Client: The target is the flagellar protein FlgN from Alphaproteobacteria.

Target sequence: MTPTEKYQAMKTAMNNLTDILENETSALRRGDFQTSLATHADKMGAAITFQDTLSNLRTDLKNLAALPESTRRDLASRHKALTCAVEQNLRALKDMQAASERLSRLVVGTLRQAALEKTPLPGRNQPLSVRFNQTI

Starting minibinder: MSKKEKLKKLRKKMKKAKKKLKKAQKKVAKKKKKGGDDASAERLIFAEKLLYISMESPELLILL

Backbone model:
Amino acid sequence: MTPTEKYQAMKTAMNNLTDILENETSALRRGDFQTSLATHADKMGAAITFQDTLSNLRTDLKNLAALPESTRRDLASRHKALTCAVEQNLRALKDMQAASERLSRLVVGTLRQAALEKTPLPGRNQPLSVRFNQTI
Amino acid sequence: MSKKEKLKKLRKKMKKAKKKLKKAQKKVAKKKKKGGDDASAERLIFAEKLLYISMESPELLILL
């Protein structure tokens, strides 16, 4: 594979991963968790391709140093966009997990309170909130 | 900032990101012991791992 071909493969891998990350982040932030979950396999595949392409690029540093500075600057710009997308995606996933944990603590607290009041009540009726504890 | 200083700064960030990844992995292992199999936690570990991997490109560009 020529240095130009390795550069193009790296560019394609970064753009593809960035697009997938931005799509997942957008889905998470609008509450479309089915779409976000469905994209996870594509994200994993794109990340593997990115890592493999980076490893191939690293084996050929001397030939890559001969590429024009404009080419290297373009790669740096694309990497900056990718890093931003990775950070935003991680933030969105952390926010979803925190919301899920907060909801779970509320449901567990409700169940613990109901258990403490157990004996005089018809203990068969579950509050509808119990079924909700896995919602993000 | 010189290339040497940029590389040193980046390697400090990578070391910090690796520590965060290990901490996240330990957290998930604890949750599994408590009977939780959490797909959301696995997605978070993957995202932390991807953040660490994404720092390898700037290292490469500095070396070019």

Consultant: Every structure and binding effect I describe is a computed prediction, not a measurement.

Client: Does binding survive S40T+R43N+L64G in the binder intact?

Consultant: Yes, predicted binding is about the same. On the binder's second helix, Arg43 forms a salt bridge with target Glu24 and hydrogen bonds with Ser36. Asn43 bonds to target His40 and Lys43 instead, which may compensate. Thr40, like the serine, only grazes target Met96 and Gln97, while Gly64 gives up the binder's end-loop packing against target Leu61, Leu64 and Ala65. The parent sequence, our best so far, stays.

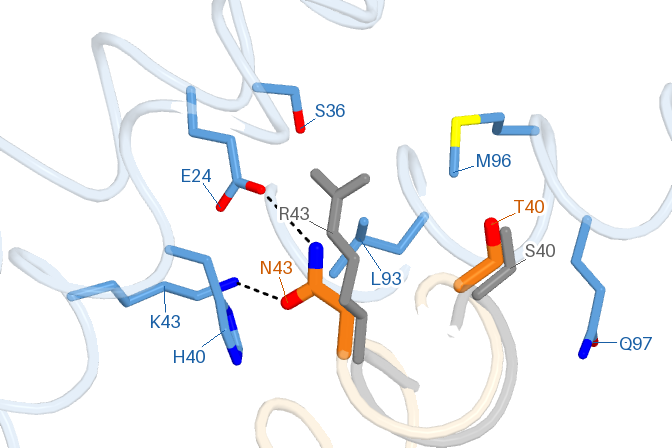
R43N and S40T near target Glu24, Ser36, His40 and Lys43, with old side chains gray, new ones orange and target residues blue. These views use one predicted model apiece and draw its polar contacts as dashes; only those that persist from model to model count as bonds in the text.

Client: L51P: good idea or bad idea for binding?

Consultant: Bad idea; predicted binding drops sharply, and the candidate has no reliable docked position. Binder Leu51 rests against target Val86 from the middle of the second helix. Proline lacks the backbone hydrogen a helix needs, so it probably distorts the main binding surface.

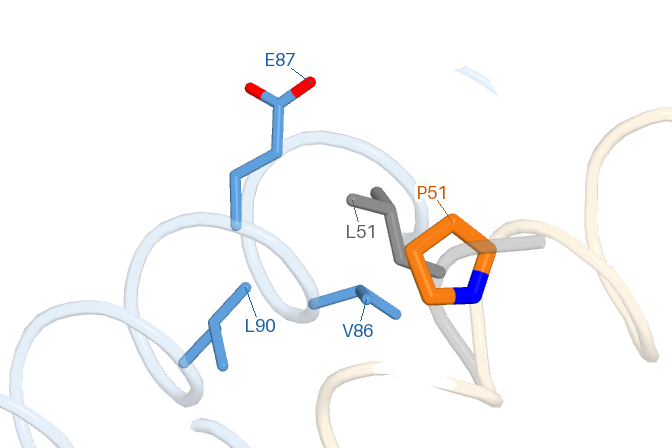
L51P beside target Val86, Glu87 and Leu90.

Client: Does F46M+A47Q+L50H leave binding unchanged?

Consultant: No, modelled binding goes far down, leaving the placement uncertain. In the parent sequence, Phe46 lies against target His40, Lys43, Met44 and Ala47, binder Ala47 meets target Leu90, and Leu50 touches target Leu17, Leu21 and Val86. Removing a ring and adding polar groups plausibly spoils this greasy patch, though no single swap can be blamed.

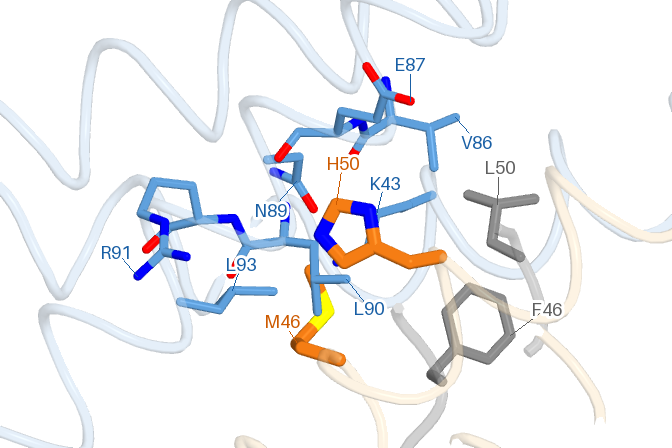
F46M and L50H, overlaid on the parent's pose, near target Lys43, Val86, Leu90 and Leu93.

Client: Tell me what F46V+L60R does to affinity for the target.

Consultant: Lowers it greatly in the prediction, with no convincing complex. Valine has much less reach than the binder's Phe46 ring. Binder Leu60 nestles against target Leu57, Arg58 and Leu61, where arginine would bring positive charge among leucines and beside another arginine. Either could be responsible.

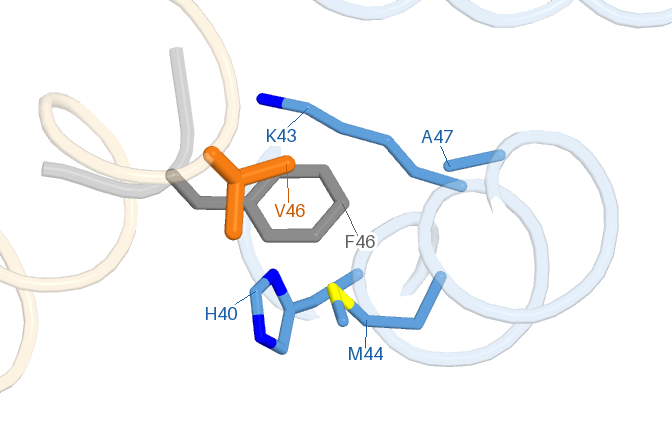
F46V beside target His40, Lys43, Met44 and Ala47.

Client: Does binding survive R43E+L50H intact?

Consultant: No, it is predicted to weaken severely, and the candidate finds no dependable fit. Binder Glu43 would face target Glu24 with a like charge where arginine makes a salt bridge. His50 again replaces a leucine in hydrophobic surroundings. Both look unfavorable, but their effects can't be separated.

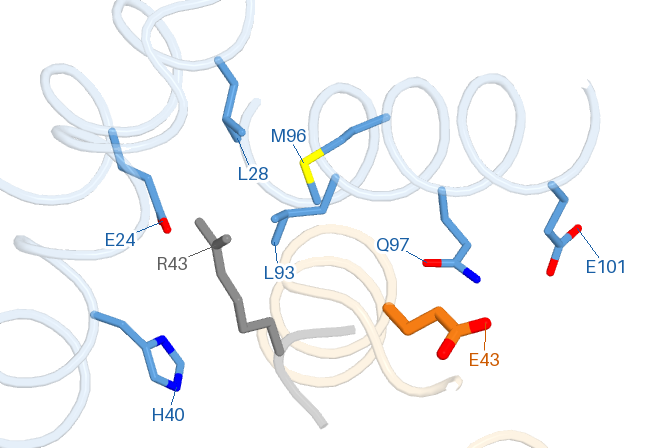
R43E, overlaid on the parent's pose, near target Glu24, Leu28, His40 and Leu93.

Client: Is R43M+F46Y a good idea or a bad one?

Consultant: Neither, really. Computed binding holds steady, so the parent sequence stays. Binder Met43 loses the salt bridge and hydrogen bonds but still lies against target Ser36, His40 and Leu93. Tyr46 keeps a ring on target His40, Met44 and Ala47, while binder Leu50 shifts from target Leu17 and Leu21 toward Lys43 and Ala47. The Glu24 salt bridge appears dispensable here.

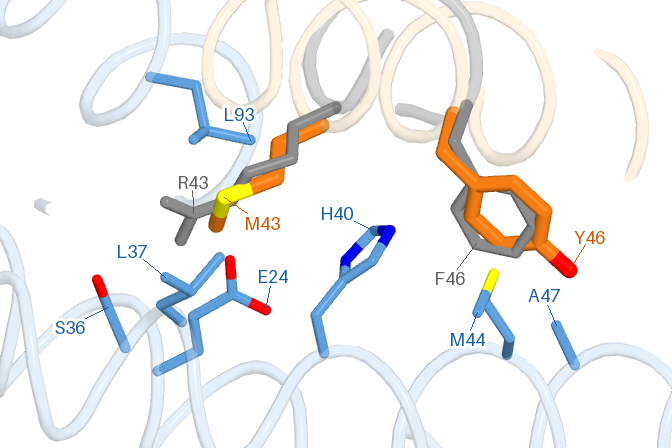
R43M and F46Y near target Glu24, Ser36, His40, Met44, Ala47 and Leu93.

Client: Does G36K+S57A leave binding unchanged?

Consultant: No, predicted binding goes up. Binder position 36, in the loop between the helices, makes no lasting target contact as glycine or lysine. Ser57 touches target His79, and Ala57 adds Phe50. Alanine favors helices and suits an aromatic neighbor, which may explain the gain, although the lysine could help indirectly. This candidate becomes the parent sequence.

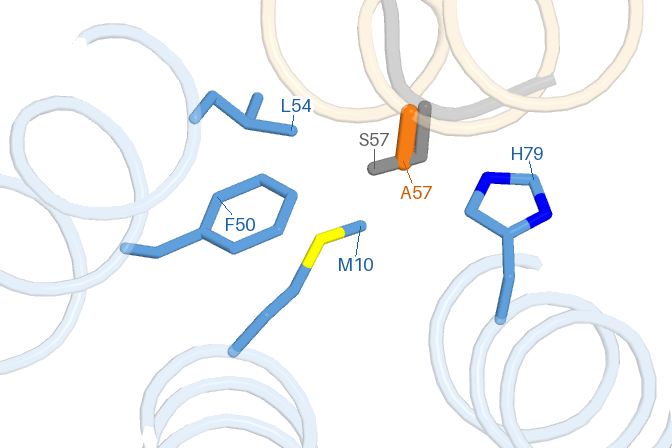
S57A among target Met10, Phe50, Leu54 and His79.

Client: What does F46L+E48V+E56M do to affinity?

Consultant: Lowers it steeply, by prediction, and no clear binding arrangement emerges. The binder loses its Phe46 ring along with Glu48, which leans on target Leu90 and forms a salt bridge with Lys94. It also loses Glu56, which only brushes target Gln51, Leu54 and Arg58. Any of these losses might matter.

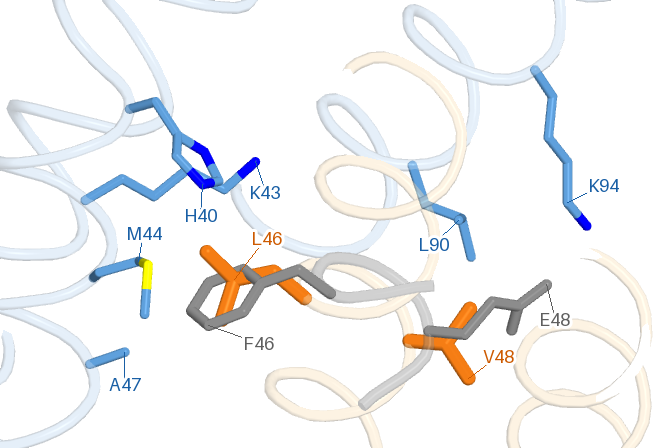
F46L and E48V near target His40, Met44, Leu90 and Lys94.

Client: Does binding survive K31H+E59R+L64W intact?

Consultant: Yes, and it improves in the model. Binder Leu64 touches target Leu61, Leu64, Ala65 and Arg72. Trp64 spreads across target Leu64, Thr71, Arg72 and Leu75, and hydrogen bonds to the backbone of that Leu64. Binder His31, on the first helix, and Arg59 make no persistent contact, so Glu59's salt bridge to target Arg58 is gone. The broad tryptophan ring is the likeliest contributor, though it isn't tested alone. All three swaps carry forward.

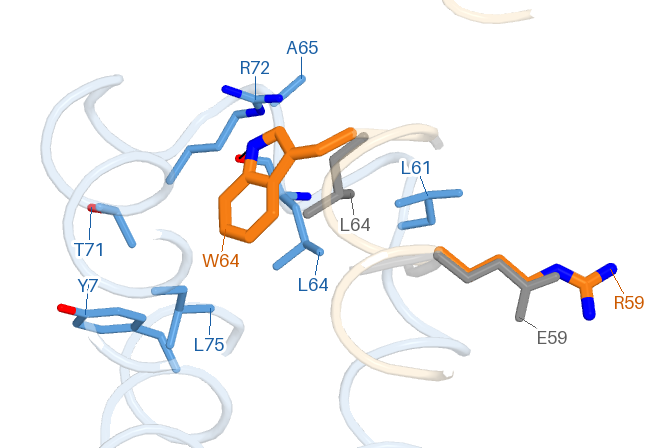
L64W and E59R with target Leu61, Leu64, Thr71, Arg72 and Leu75.

Client: And E56S: good idea or bad idea?

Consultant: Bad idea; expected binding falls a long way, with no trustworthy docking. Binder Glu56 only skims target Leu54 and Arg58, so its contacts don't explain such a loss. Its negative charge may matter near Arg58, especially with binder Glu59 gone.

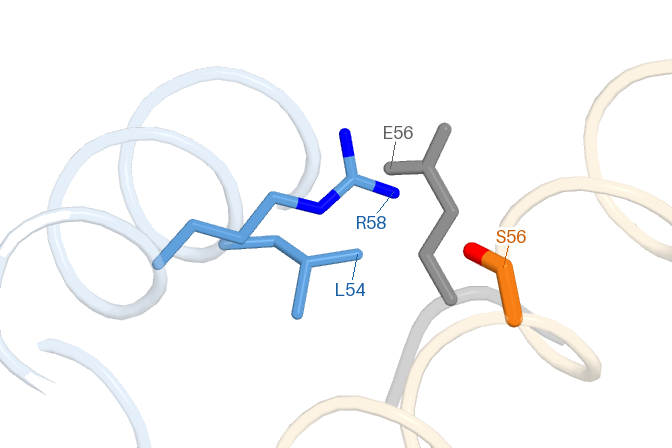
E56S beside target Leu54 and Arg58.

Client: Is binding unchanged by F46M+E48D?

Consultant: No, it goes down heavily in the prediction, and the binder's position is unresolved. Methionine replaces the flat Phe46 ring lying on target His40 and Met44. Aspartate keeps binder Glu48's charge but has less reach toward target Leu90 and Lys94. This pair can't show which matters more.

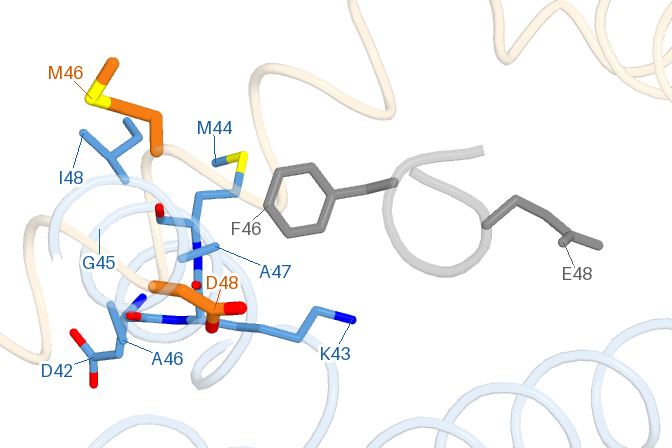
F46M and E48D, overlaid on the parent's pose, with target Lys43, Met44 and Ala47.

Client: Tell me what S54V does to affinity.

Consultant: Lowers the predicted affinity, although the candidate still docks. Binder Ser54 lightly touches target Phe50, His79 and Val86. Val54 presses against target Phe50, Leu82 and Thr83 and makes a backbone hydrogen bond to His79, while binder Ala57 moves from target His79 to Leu54. Extra contact doesn't help here, perhaps because branched valine crowds the site or suits the helix poorly.

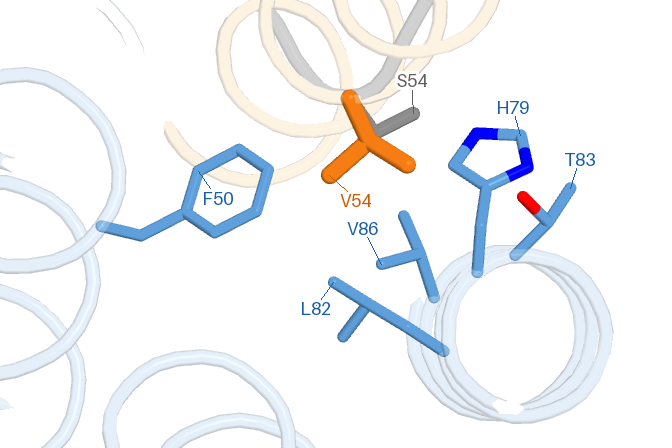
S54V among target Phe50, His79, Leu82, Thr83 and Val86.

Client: Does binding come through R43L+L50Y intact?

Consultant: No, modelled binding weakens drastically, with no credible complex. Leucine removes binder Arg43's bonds to target Glu24 and Ser36, but the earlier methionine candidate manages without them. That casts suspicion on Tyr50, which may be too bulky for the space by target Leu17, Leu21 and Val86, though this pair doesn't prove it.

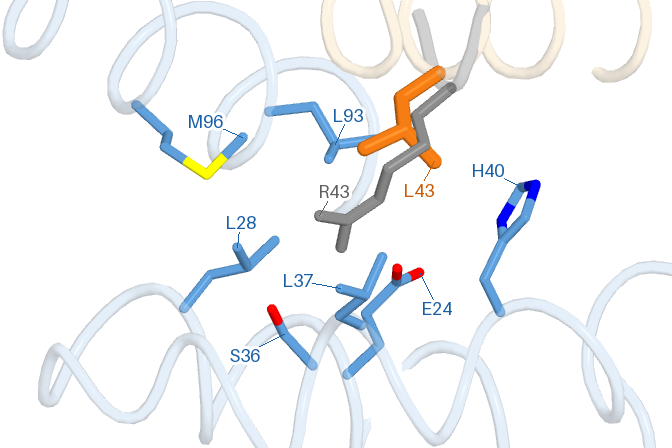
R43L, overlaid on the parent's pose, near target Glu24, Ser36, His40 and Leu93.

Client: E48D alone: good or bad for binding?

Consultant: Bad; predicted binding plunges, and the candidate can't be placed reliably. Binder Glu48 both lies on target Leu90 and pairs with Lys94. Aspartate has the same charge but is a carbon shorter and less suited to helices, so charge alone seems insufficient. This swap could also account for the F46M+E48D result.

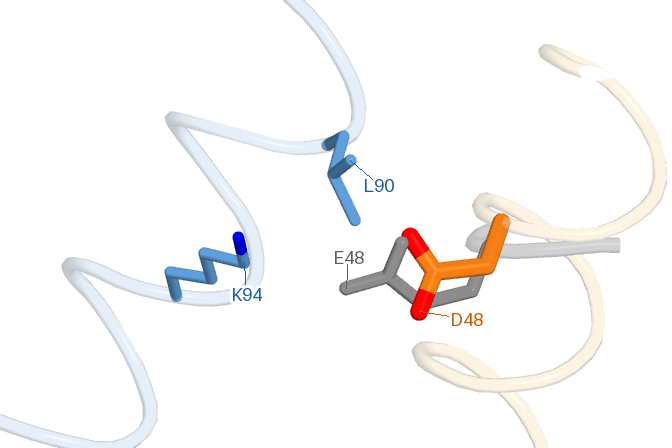
E48D beside target Leu90 and Lys94.

Client: Does K3A+R43E+E56Q leave binding unchanged?

Consultant: No, computed binding goes far down, with no settled fit. Binder Lys3, on the first helix, has no regular target contact to lose. Glu43 again sets an acid against target Glu24, and Gln56 removes the negative charge near target Arg58. Either charge change is a plausible cause.

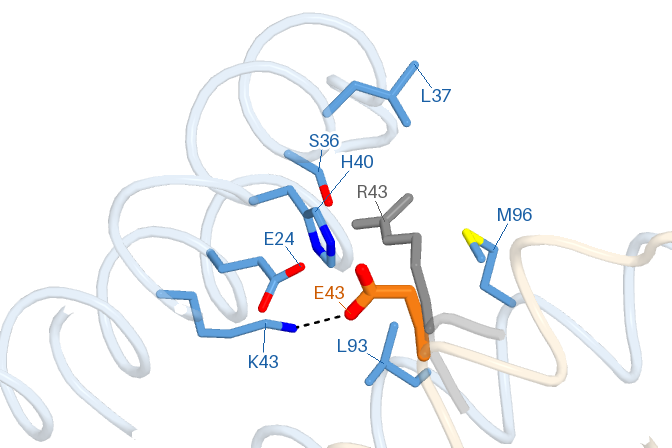
R43E near target Glu24, Ser36, His40 and Lys43.

Client: Tell me what E56R does to affinity.

Consultant: Lowers it dramatically in the model, leaving the docking uncertain. Binder Glu56's light touch on target Leu54 and Arg58 gives way to a positive side chain that could repel Arg58. Neutral serine also fares badly, so losing the acid may be the shared problem.

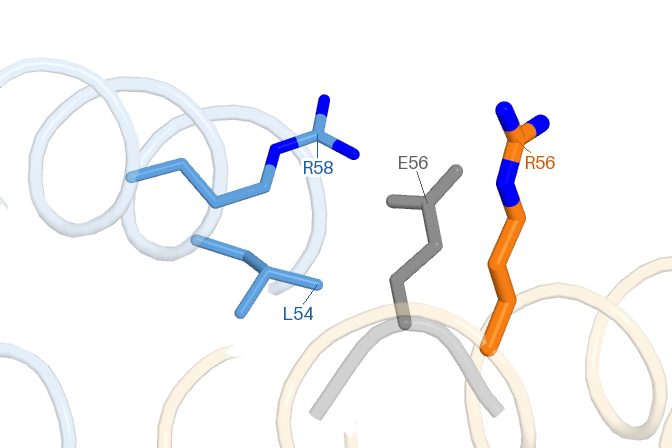
E56R beside target Leu54 and Arg58.

Client: Does binding survive P58K intact?

Consultant: Yes, and the predicted improvement is large. Binder position 58 rests on target His79 as either proline or lysine. Nearby, binder Ser54 gains hydrogen bonds to target His79 and Thr83. Removing proline probably lets the second helix settle more favorably. The gain comes despite binder Ala57 leaving target His79, binder Leu61 losing a backbone hydrogen bond to target Arg72, and binder Lys20 approaching the like-charged target Lys94. The swap is kept.

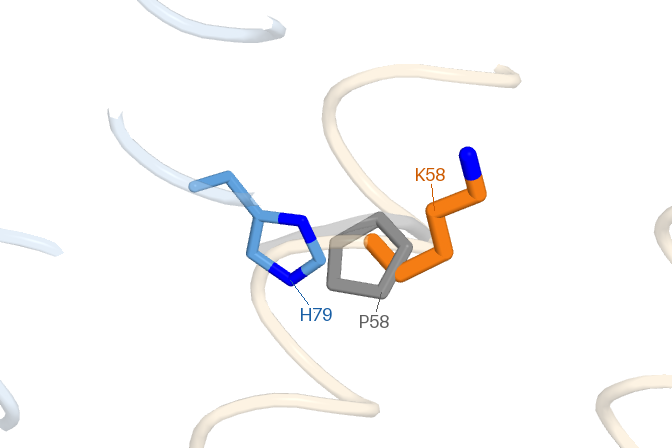
P58K beside target His79.

Client: Which design is best overall?

Consultant: That candidate, carrying K31H+G36K+S57A+P58K+E59R+L64W. It is predicted to bind far better than the start, with a confidently modelled interface.

Final sequence: MSKKEKLKKLRKKMKKAKKKLKKAQKKVAKHKKKGKDDASAERLIFAEKLLYISMEAKRLLILW

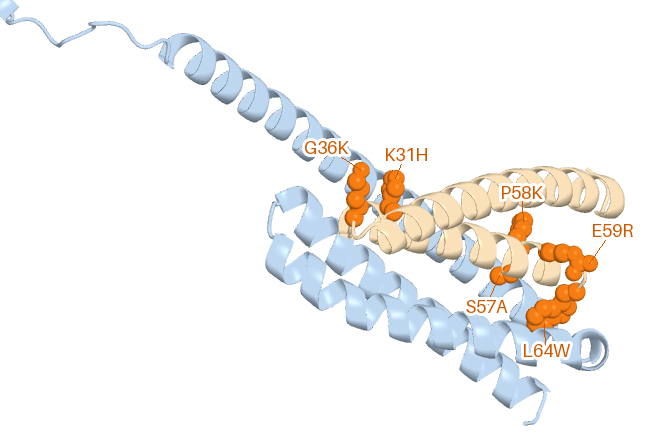
The final complex, with the target pale blue, the binder pale orange and side chains that differ from the start as orange spheres.

Client: What does this target want from a binder?

Consultant: The predictions favor a long helix with a hydrophobic face. On the binder, that means retaining Leu44, Ala47, Leu50 and Leu51 along the target stretch from Val86 to Gln97, with Ile53, Leu60 and Leu61 continuing the packing. Position 46 appears to want an aromatic ring against target His40 and Met44, and tryptophan at 64 suits the patch around target Leu75, though both preferences come from combined swaps.

Single swaps support glutamate at binder position 48 for target Lys94, and at 56, which forms a salt bridge with target Arg58 in the final design. They also favor serine over valine at 54, near target His79 and Thr83, and lysine over proline at 58. Alanine fits at 57, and position 43 accommodates arginine, asparagine or methionine in the combinations tried.

The predictions argue against proline within the binding helix and against shortening or removing those glutamates. Less conclusively, they disfavor an acid facing target Glu24, histidine or tyrosine at binder position 50, and arginine at 60.